# Fitting a minibinder to a Pseudomonas DUF3077 protein

How can a small protein cover an oily surface dotted with polar and acidic groups? This site on a DUF3077 domain-containing protein from Pseudomonas poses that problem. Nonpolar target residues such as phenylalanine, leucine and valine share it with histidine, aspartate and glutamate, so a binder must match both shape and charge. Every structure and outcome here is computed, and none is measured.

Target sequence: MNRLPSTETAAVPFTDGLFSVCPGADVSDALEHASNILGCMHELTITVSESERPGVEVFAIQYLNEMAKALVDSAVQGMLARGRGR

Starting binder, 94 residues: MSLEKRVPGFEPLSLKQIEKDLKELLKELEKSDDPEAKKLAKEIKRDVSVVKKALSVYVPSPEVKEEFMKIFLQAQKNSIEDFLERKKKEKKKN

Folding the sequences together gives this model.
Amino acid sequence: MNRLPSTETAAVPFTDGLFSVCPGADVSDALEHASNILGCMHELTITVSESERPGVEVFAIQYLNEMAKALVDSAVQGMLARGRGR
Amino acid sequence: MSLEKRVPGFEPLSLKQIEKDLKELLKELEKSDDPEAKKLAKEIKRDVSVVKKALSVYVPSPEVKEEFMKIFLQAQKNSIEDFLERKKKEKKKN
């Protein structure tokens, strides 16, 4: 059985270091999840623009944004580490 | 530090109660003949699935996952409640 080489995510903290992205995941999967999270944020942003009392929705967007950003950063760091050979 | 402590005005319900309430609201949307209600239900179901999956794979702390889910699901519940209030007002404007 052959295992294809893969690029893996790096650990990246987010939400003021409250938690972090787990390292070692497939970069392609992490980016797909980040893309899907951005879609959720887009829909929540529309809800906020139509809401008379936005509150928890804004914080949900903030935390989803931090997660999506951390996933992208984790993937980028994983790709850079693979290319540089530390 | 708790995520809930960073959200001003957030009134804590248990995750189970928020999930139950959201499930009931989604059933109401799905039973509606209004295509806008059906679209909202489909979008919310997809988004909940996306967030649950991402949290399960990338966030190992069960406590952080629960707190994040509470905030996110409450936002979705509020979205449905706002939609239903708007529809009630539209029916009264005959």

Each trial makes one or two swaps in the current lead, the best design so far.

## Trial 1

Problem: Would R6A/Q74R be predicted to hurt how the binder sticks to the target?

Solution: Yes, it is predicted to hurt. Binder Arg6, in helix 1, forms a salt bridge with target Asp16, while Gln74, in helix 4, rests on target Val56. The variant cannot be placed reliably, so its contacts are unknown. Removing a charge pair and putting a charge beside valine are both plausible costs.

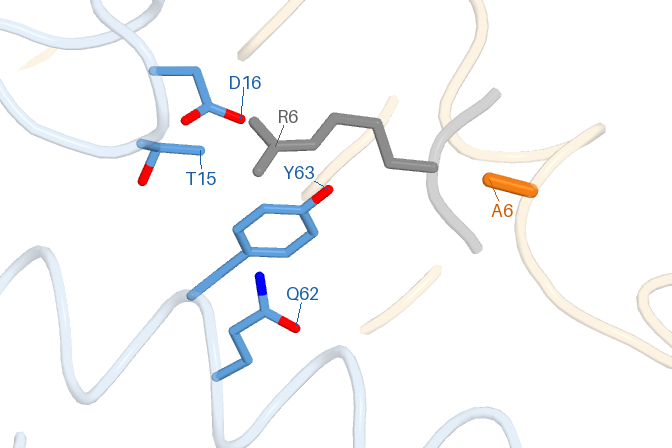
R6A near target Asp16 and Tyr63, with the old side chain gray, the new one orange and target residues blue. Throughout, dashed lines are the polar contacts of just the one model drawn; only those that persist from model to model count as bonds in the text.

## Trial 2

Problem: Could Y58F/A75Y cost the binder some of its predicted grip?

Solution: Yes, the modelled grip loosens. The binder's loop residue Tyr58 hydrogen-bonds to target Cys22, Ala30 and His33, and Ala75, in helix 4, lies against target Val56 and Glu57. One swap removes a hydroxyl and the other adds bulk, but no dependable pose emerges to show which matters.

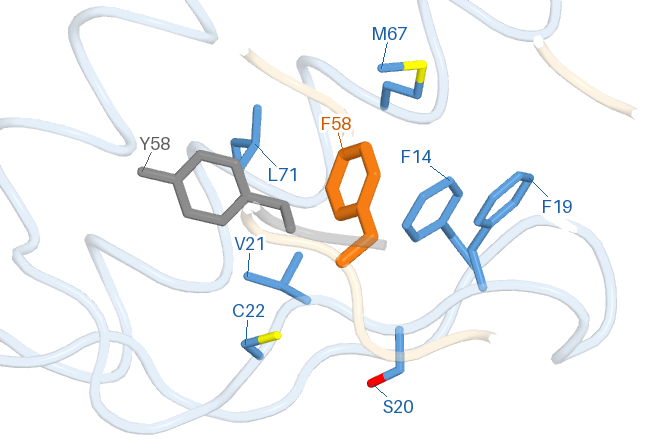
Y58F near target Phe14, Phe19, Val21 and Leu71.

## Trial 3

Problem: Does E43Q reduce the binder's computed affinity?

Solution: No, computed affinity stays about the same, and the swap is not kept. Binder Glu43, in helix 3, sits near the target's own Glu43. Glutamine replaces that repulsion with a hydrogen bond, but binder Arg46 loses its salt bridge to the same glutamate, perhaps cancelling the gain.

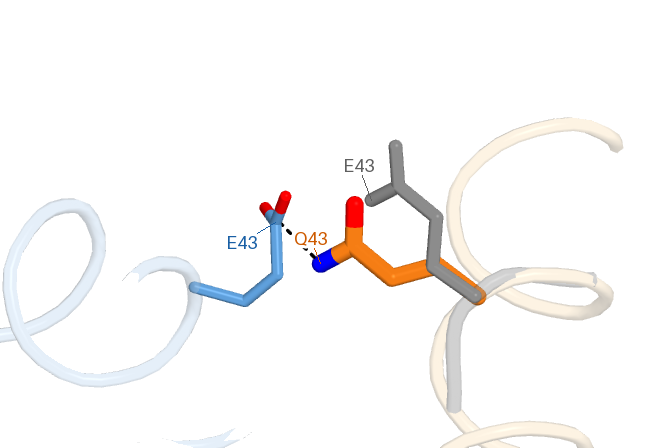
E43Q beside target Glu43.

## Trial 4

Problem: Would Y58F/Q74M be expected to raise or lower binding?

Solution: Raise it, by a large predicted margin, and both swaps enter the current lead. Binder Phe58 gives up tyrosine's hydrogen bonds and settles among target Phe14, Phe19, Val21, Met67 and Leu71, an oily cluster suited to a plain ring. Binder Val57 takes over the backbone hydrogen bond to target Cys22, and Met74 offers target Val56 a nonpolar partner.

Neither swap earns the credit alone. Since Phe58 also appears in trial 2, Tyr75 becomes the likelier culprit there.

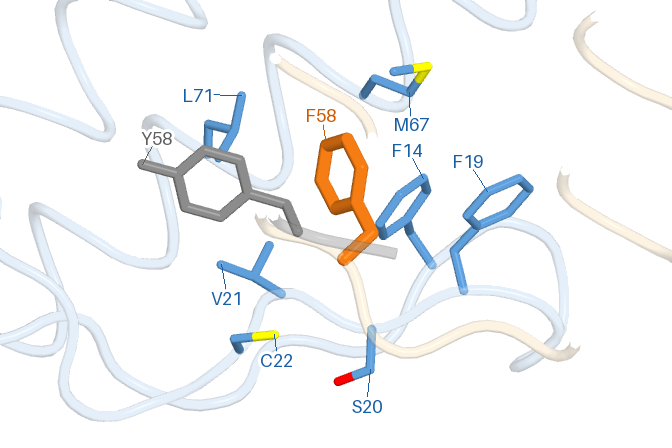
Y58F among target Phe14, Phe19, Val21, Met67 and Leu71.

## Trial 5

Problem: Would R6Y/N78R be expected to hurt the binder's hold?

Solution: Yes, the predicted hold weakens. Binder Arg78, in helix 4, gains a salt bridge with target Glu57, which asparagine only brushes. However, Tyr6 gives up the bridge to target Asp16, and binder Leu3 leaves target Leu18 and Phe19. The losses along helix 1 may outweigh the new charge pair.

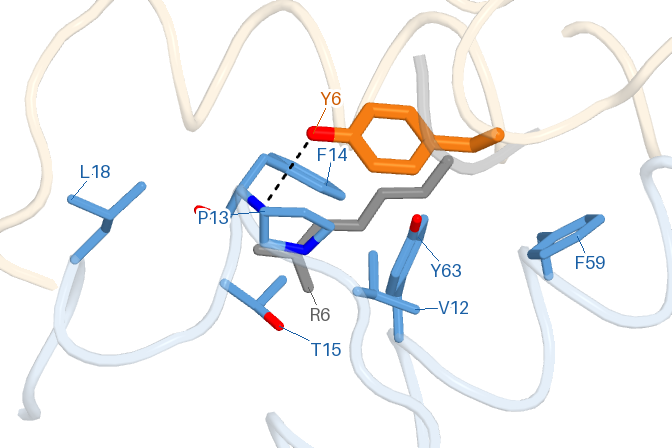
R6Y near target Leu18, Phe59 and Tyr63.

## Trial 6

Problem: Could V7I/P8W loosen the modelled grip?

Solution: Yes, it is predicted to loosen. In the loop after helix 1, binder Val7 covers target Val56 and Phe59, and Pro8 also meets Phe59. Neither larger replacement keeps a lasting contact, and binder Leu3 again leaves target Leu18 and Phe19. This stretch may need compact side chains to lie flat.

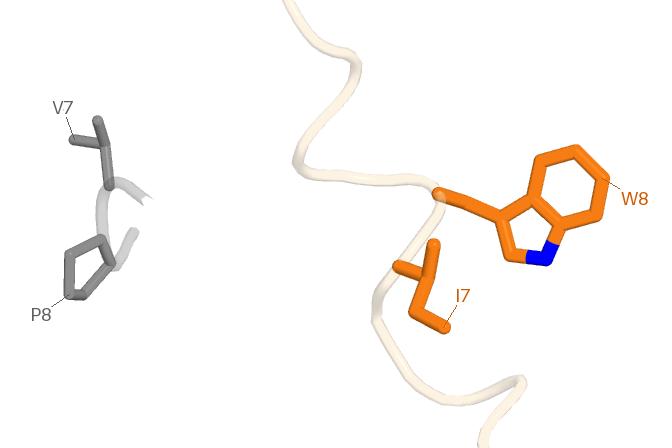
V7I/P8W, with the old binder laid onto the new pose and no target residue near enough to draw.

## Trial 7

Problem: Does V57M reduce the predicted affinity?

Solution: No, it raises the predicted affinity and joins the current lead. At the end of helix 3, binder Val57 packs against target His33. Methionine retains that contact and the backbone bond to target Cys22, while reaching target Ala25, Ala30 and Leu71. Its long, flexible chain appears to fill space once covered by binder Tyr58.

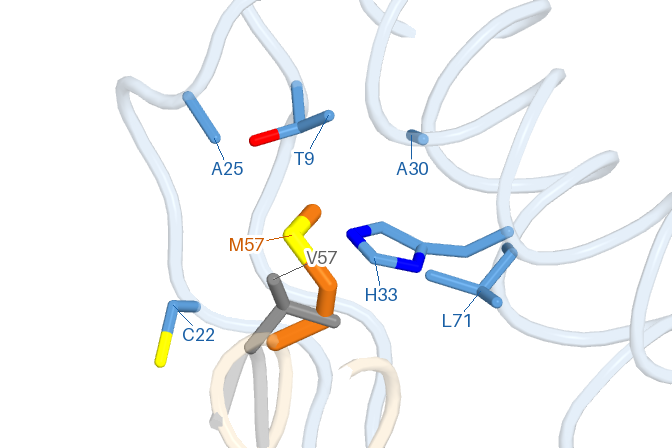
V57M among target Cys22, Ala25, Ala30, His33 and Leu71.

## Trial 8

Problem: Relative to the current lead, should L3W raise or lower predicted binding?

Solution: Lower it, most likely. Binder Leu3 nestles against target Leu18, Phe19 and Tyr63, whereas tryptophan finds no stable contact. The salt bridge from binder Arg6 to target Asp16 also disappears. The broad ring is probably too big for leucine's seat and unsettles helix 1.

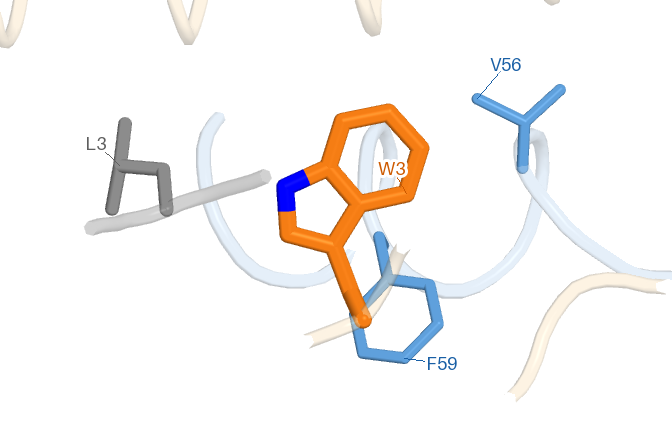
L3W near target Val56 and Phe59, with the old binder laid onto the new pose.

## Trial 9

Problem: Would R6L/S79R hurt the predicted attachment?

Solution: Yes, it is predicted to hurt. In helix 4, binder Arg79 keeps serine's hydrogen bond to target Thr47 and adds a salt bridge with target Glu43. But Leu6 cannot pair with target Asp16, and binder Leu3 loses its contacts. Each Arg6 replacement so far fares worse, suggesting that its charge anchors helix 1, though each comes with a second swap.

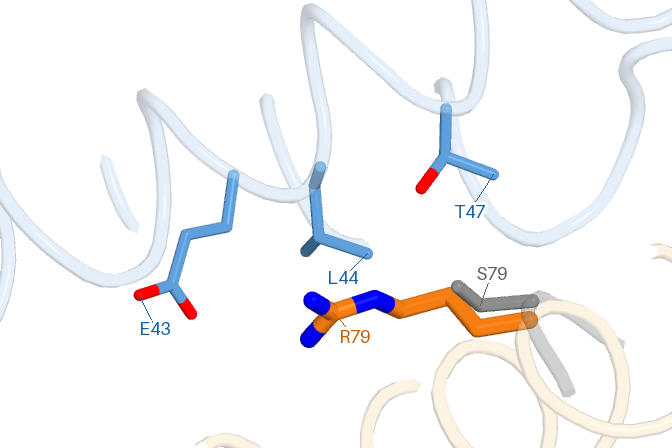
S79R beside target Glu43, Leu44 and Thr47.

## Trial 10

Problem: Could V7L/D47G cost some of the computed grip?

Solution: Yes, the computed grip loosens greatly. Binder Leu7 loses valine's contacts with target Val56 and Phe59, and binder Leu3 is dislodged too. In helix 3, Gly47 only grazes target Cys40, against which aspartate packs. Glycine also tends to destabilize helices, so both swaps may contribute.

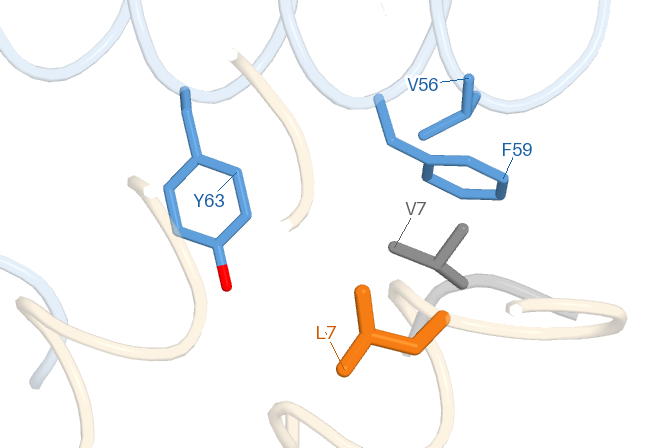
V7L near target Val56, Phe59 and Tyr63.

## Trial 11

Problem: Does Q76W reduce the modelled affinity?

Solution: Yes, it is predicted to. Binder position 76, in helix 4, hardly reaches target Leu44 as either glutamine or tryptophan, so the added bulk buys no packing of its own. Nearby contacts shift in both directions and do not clearly explain the decline.

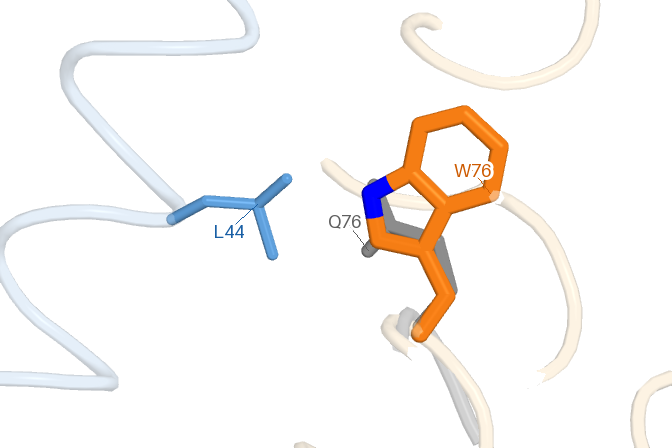
Q76W near target Leu44.

## Trial 12

Problem: Would A54S/P60A be expected to raise or lower binding?

Solution: Raise it, the prediction says, and both swaps pass into the current lead. In helix 3, binder Ser54 keeps alanine's packing on target His33 and Ile37 and adds a hydrogen bond to the histidine. In the loop, binder Ala60 touches target Phe19 as proline does. The small hydroxyl is the visible gain, but a freer loop backbone could also help.

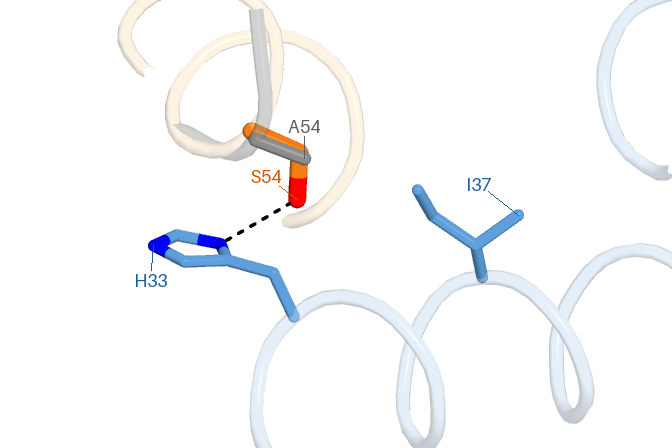
A54S beside target His33 and Ile37.

## Trial 13

Problem: Would V51F/S54E be predicted to hurt how the binder sticks?

Solution: Yes, the predicted damage is large. In helix 3, binder Phe51 packs on target Leu64, which valine only skims. Binder Glu54 keeps the hydrogen bond to target His33 and adds one to target Asn36. Yet binder Met57 loses target Ala25, Ala30 and its backbone bond to Cys22. The larger side chains may lever the helix end out of place.

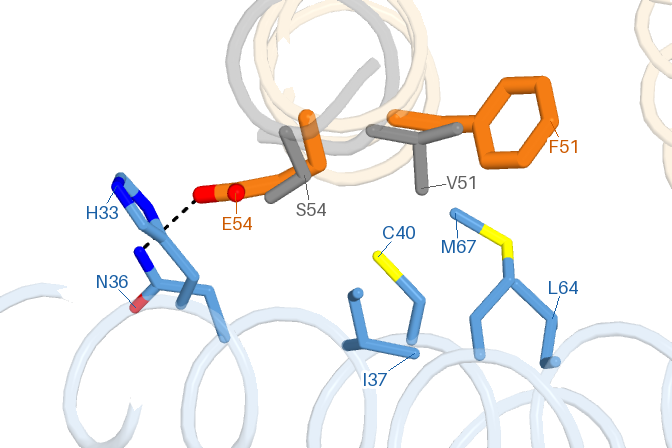
V51F/S54E near target His33, Asn36, Ile37 and Leu64.

## Trial 14

Problem: Could N78V cost the binder any predicted grip?

Solution: No, the predicted grip stays much as before, and the swap is left behind. Binder Val78 packs on target Val56 and Glu57 more closely than asparagine, but binder Ile71 loses its contact with Val56. The exchange may simply break even.

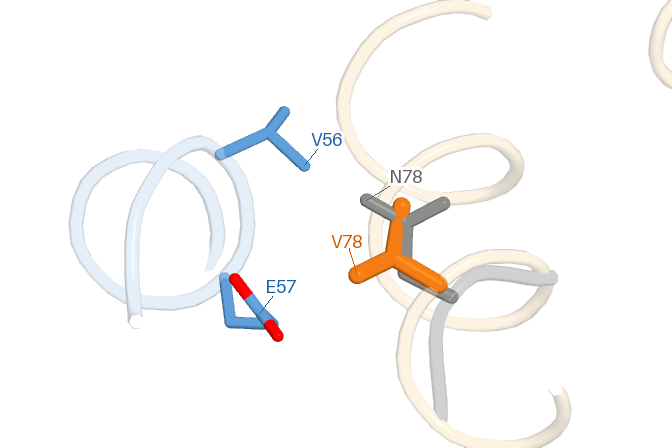
N78V beside target Val56 and Glu57.

## Trial 15

Problem: Does A60F reduce the computed affinity?

Solution: Yes, the computed affinity falls. Binder Phe60 meets target Phe19, as alanine already does, and gains no new partner. Binder Leu3 loses a backbone hydrogen bond with target Tyr63. The ring may disturb that corner, although the contacts give only a weak explanation.

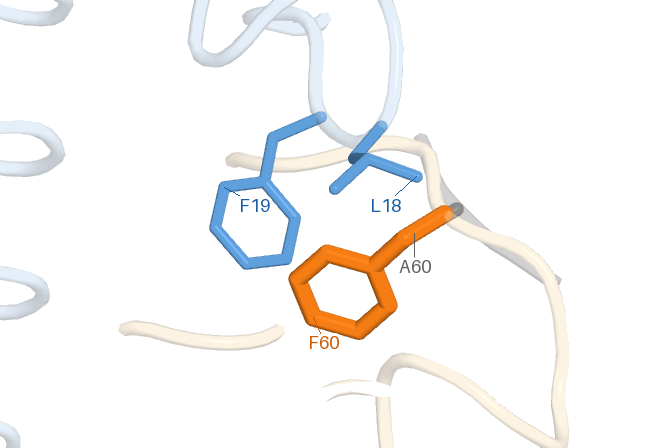
A60F beside target Leu18 and Phe19.

## Trial 16

Problem: Relative to the current lead, would V59F be expected to raise or lower binding?

Solution: Neither; predicted binding hardly changes, and valine stays. Either side chain at this binder loop position rests on target Cys22, and the backbone hydrogen bond to target Ser20 persists. The backbone probably matters more here than side-chain size.

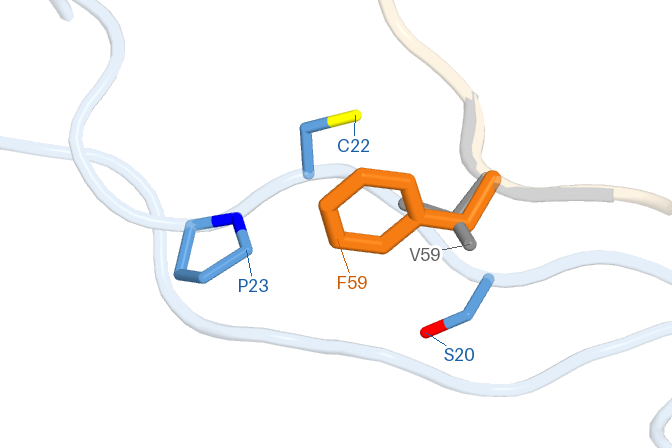
V59F near target Ser20, Cys22 and Pro23.

## Trial 17

Problem: Would D47S/A60I hurt the modelled hold on the target?

Solution: No, the model suggests no real effect, and neither swap is kept. Binder Ser47 still touches target Cys40, and Ile60 still touches target Phe19, although binder Met57 slips off target Ala25. Position 47 apparently needs no negative charge, and position 60 seems to tolerate moderate bulk.

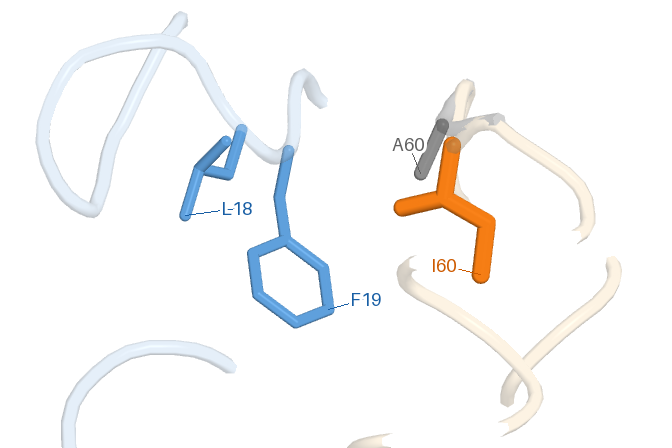
A60I beside target Leu18 and Phe19.

## The overall best design

The best design comes from trial 12 and carries A54S/V57M/Y58F/P60A/Q74M. It is predicted to bind far better than the start, with a confidently modelled interface.

Final sequence: MSLEKRVPGFEPLSLKQIEKDLKELLKELEKSDDPEAKKLAKEIKRDVSVVKKSLSMFVASPEVKEEFMKIFLMAQKNSIEDFLERKKKEKKKN

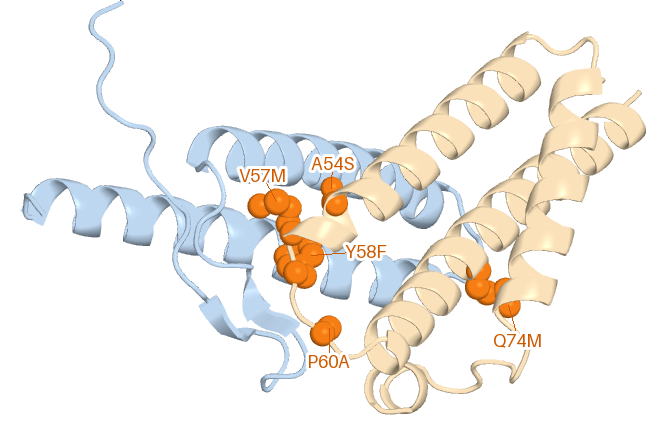
The whole final complex, with the target pale blue, the binder pale orange and changed side chains as orange spheres.

## What does this target want from a binder?

The predictions favor nonpolar side chains at the end of helix 3 and the loop beyond it. Binder Phe58 occupies the cluster of target Phe14, Val21, Met67 and Leu71, while Met57 reaches target Ala25 and Ala30. Backbone hydrogen bonds from binder positions 57 and 59 to target Cys22 and Ser20 secure this segment. A small polar residue at binder position 54 suits target His33, and alanine suffices at 60.

Near the binder's start, they favor keeping Leu3 against target Leu18, Phe19 and Tyr63, compact Val7 and Pro8 against target Phe59, and positive Arg6 opposite target Asp16. Along helix 4, the favored design lays hydrophobic Phe68, Ile71, Phe72, Met74 and Ala75 across the target face that includes Leu44, Val56, Tyr63 and Leu64.

They disfavor large rings at binder positions 3, 60 and 76. Paired swaps also counsel against added bulk at 7, 8, 51, 54 and 75, and against glycine at 47. Above all, the predictions warn against gaining a new contact while displacing binder Leu3 or Met57.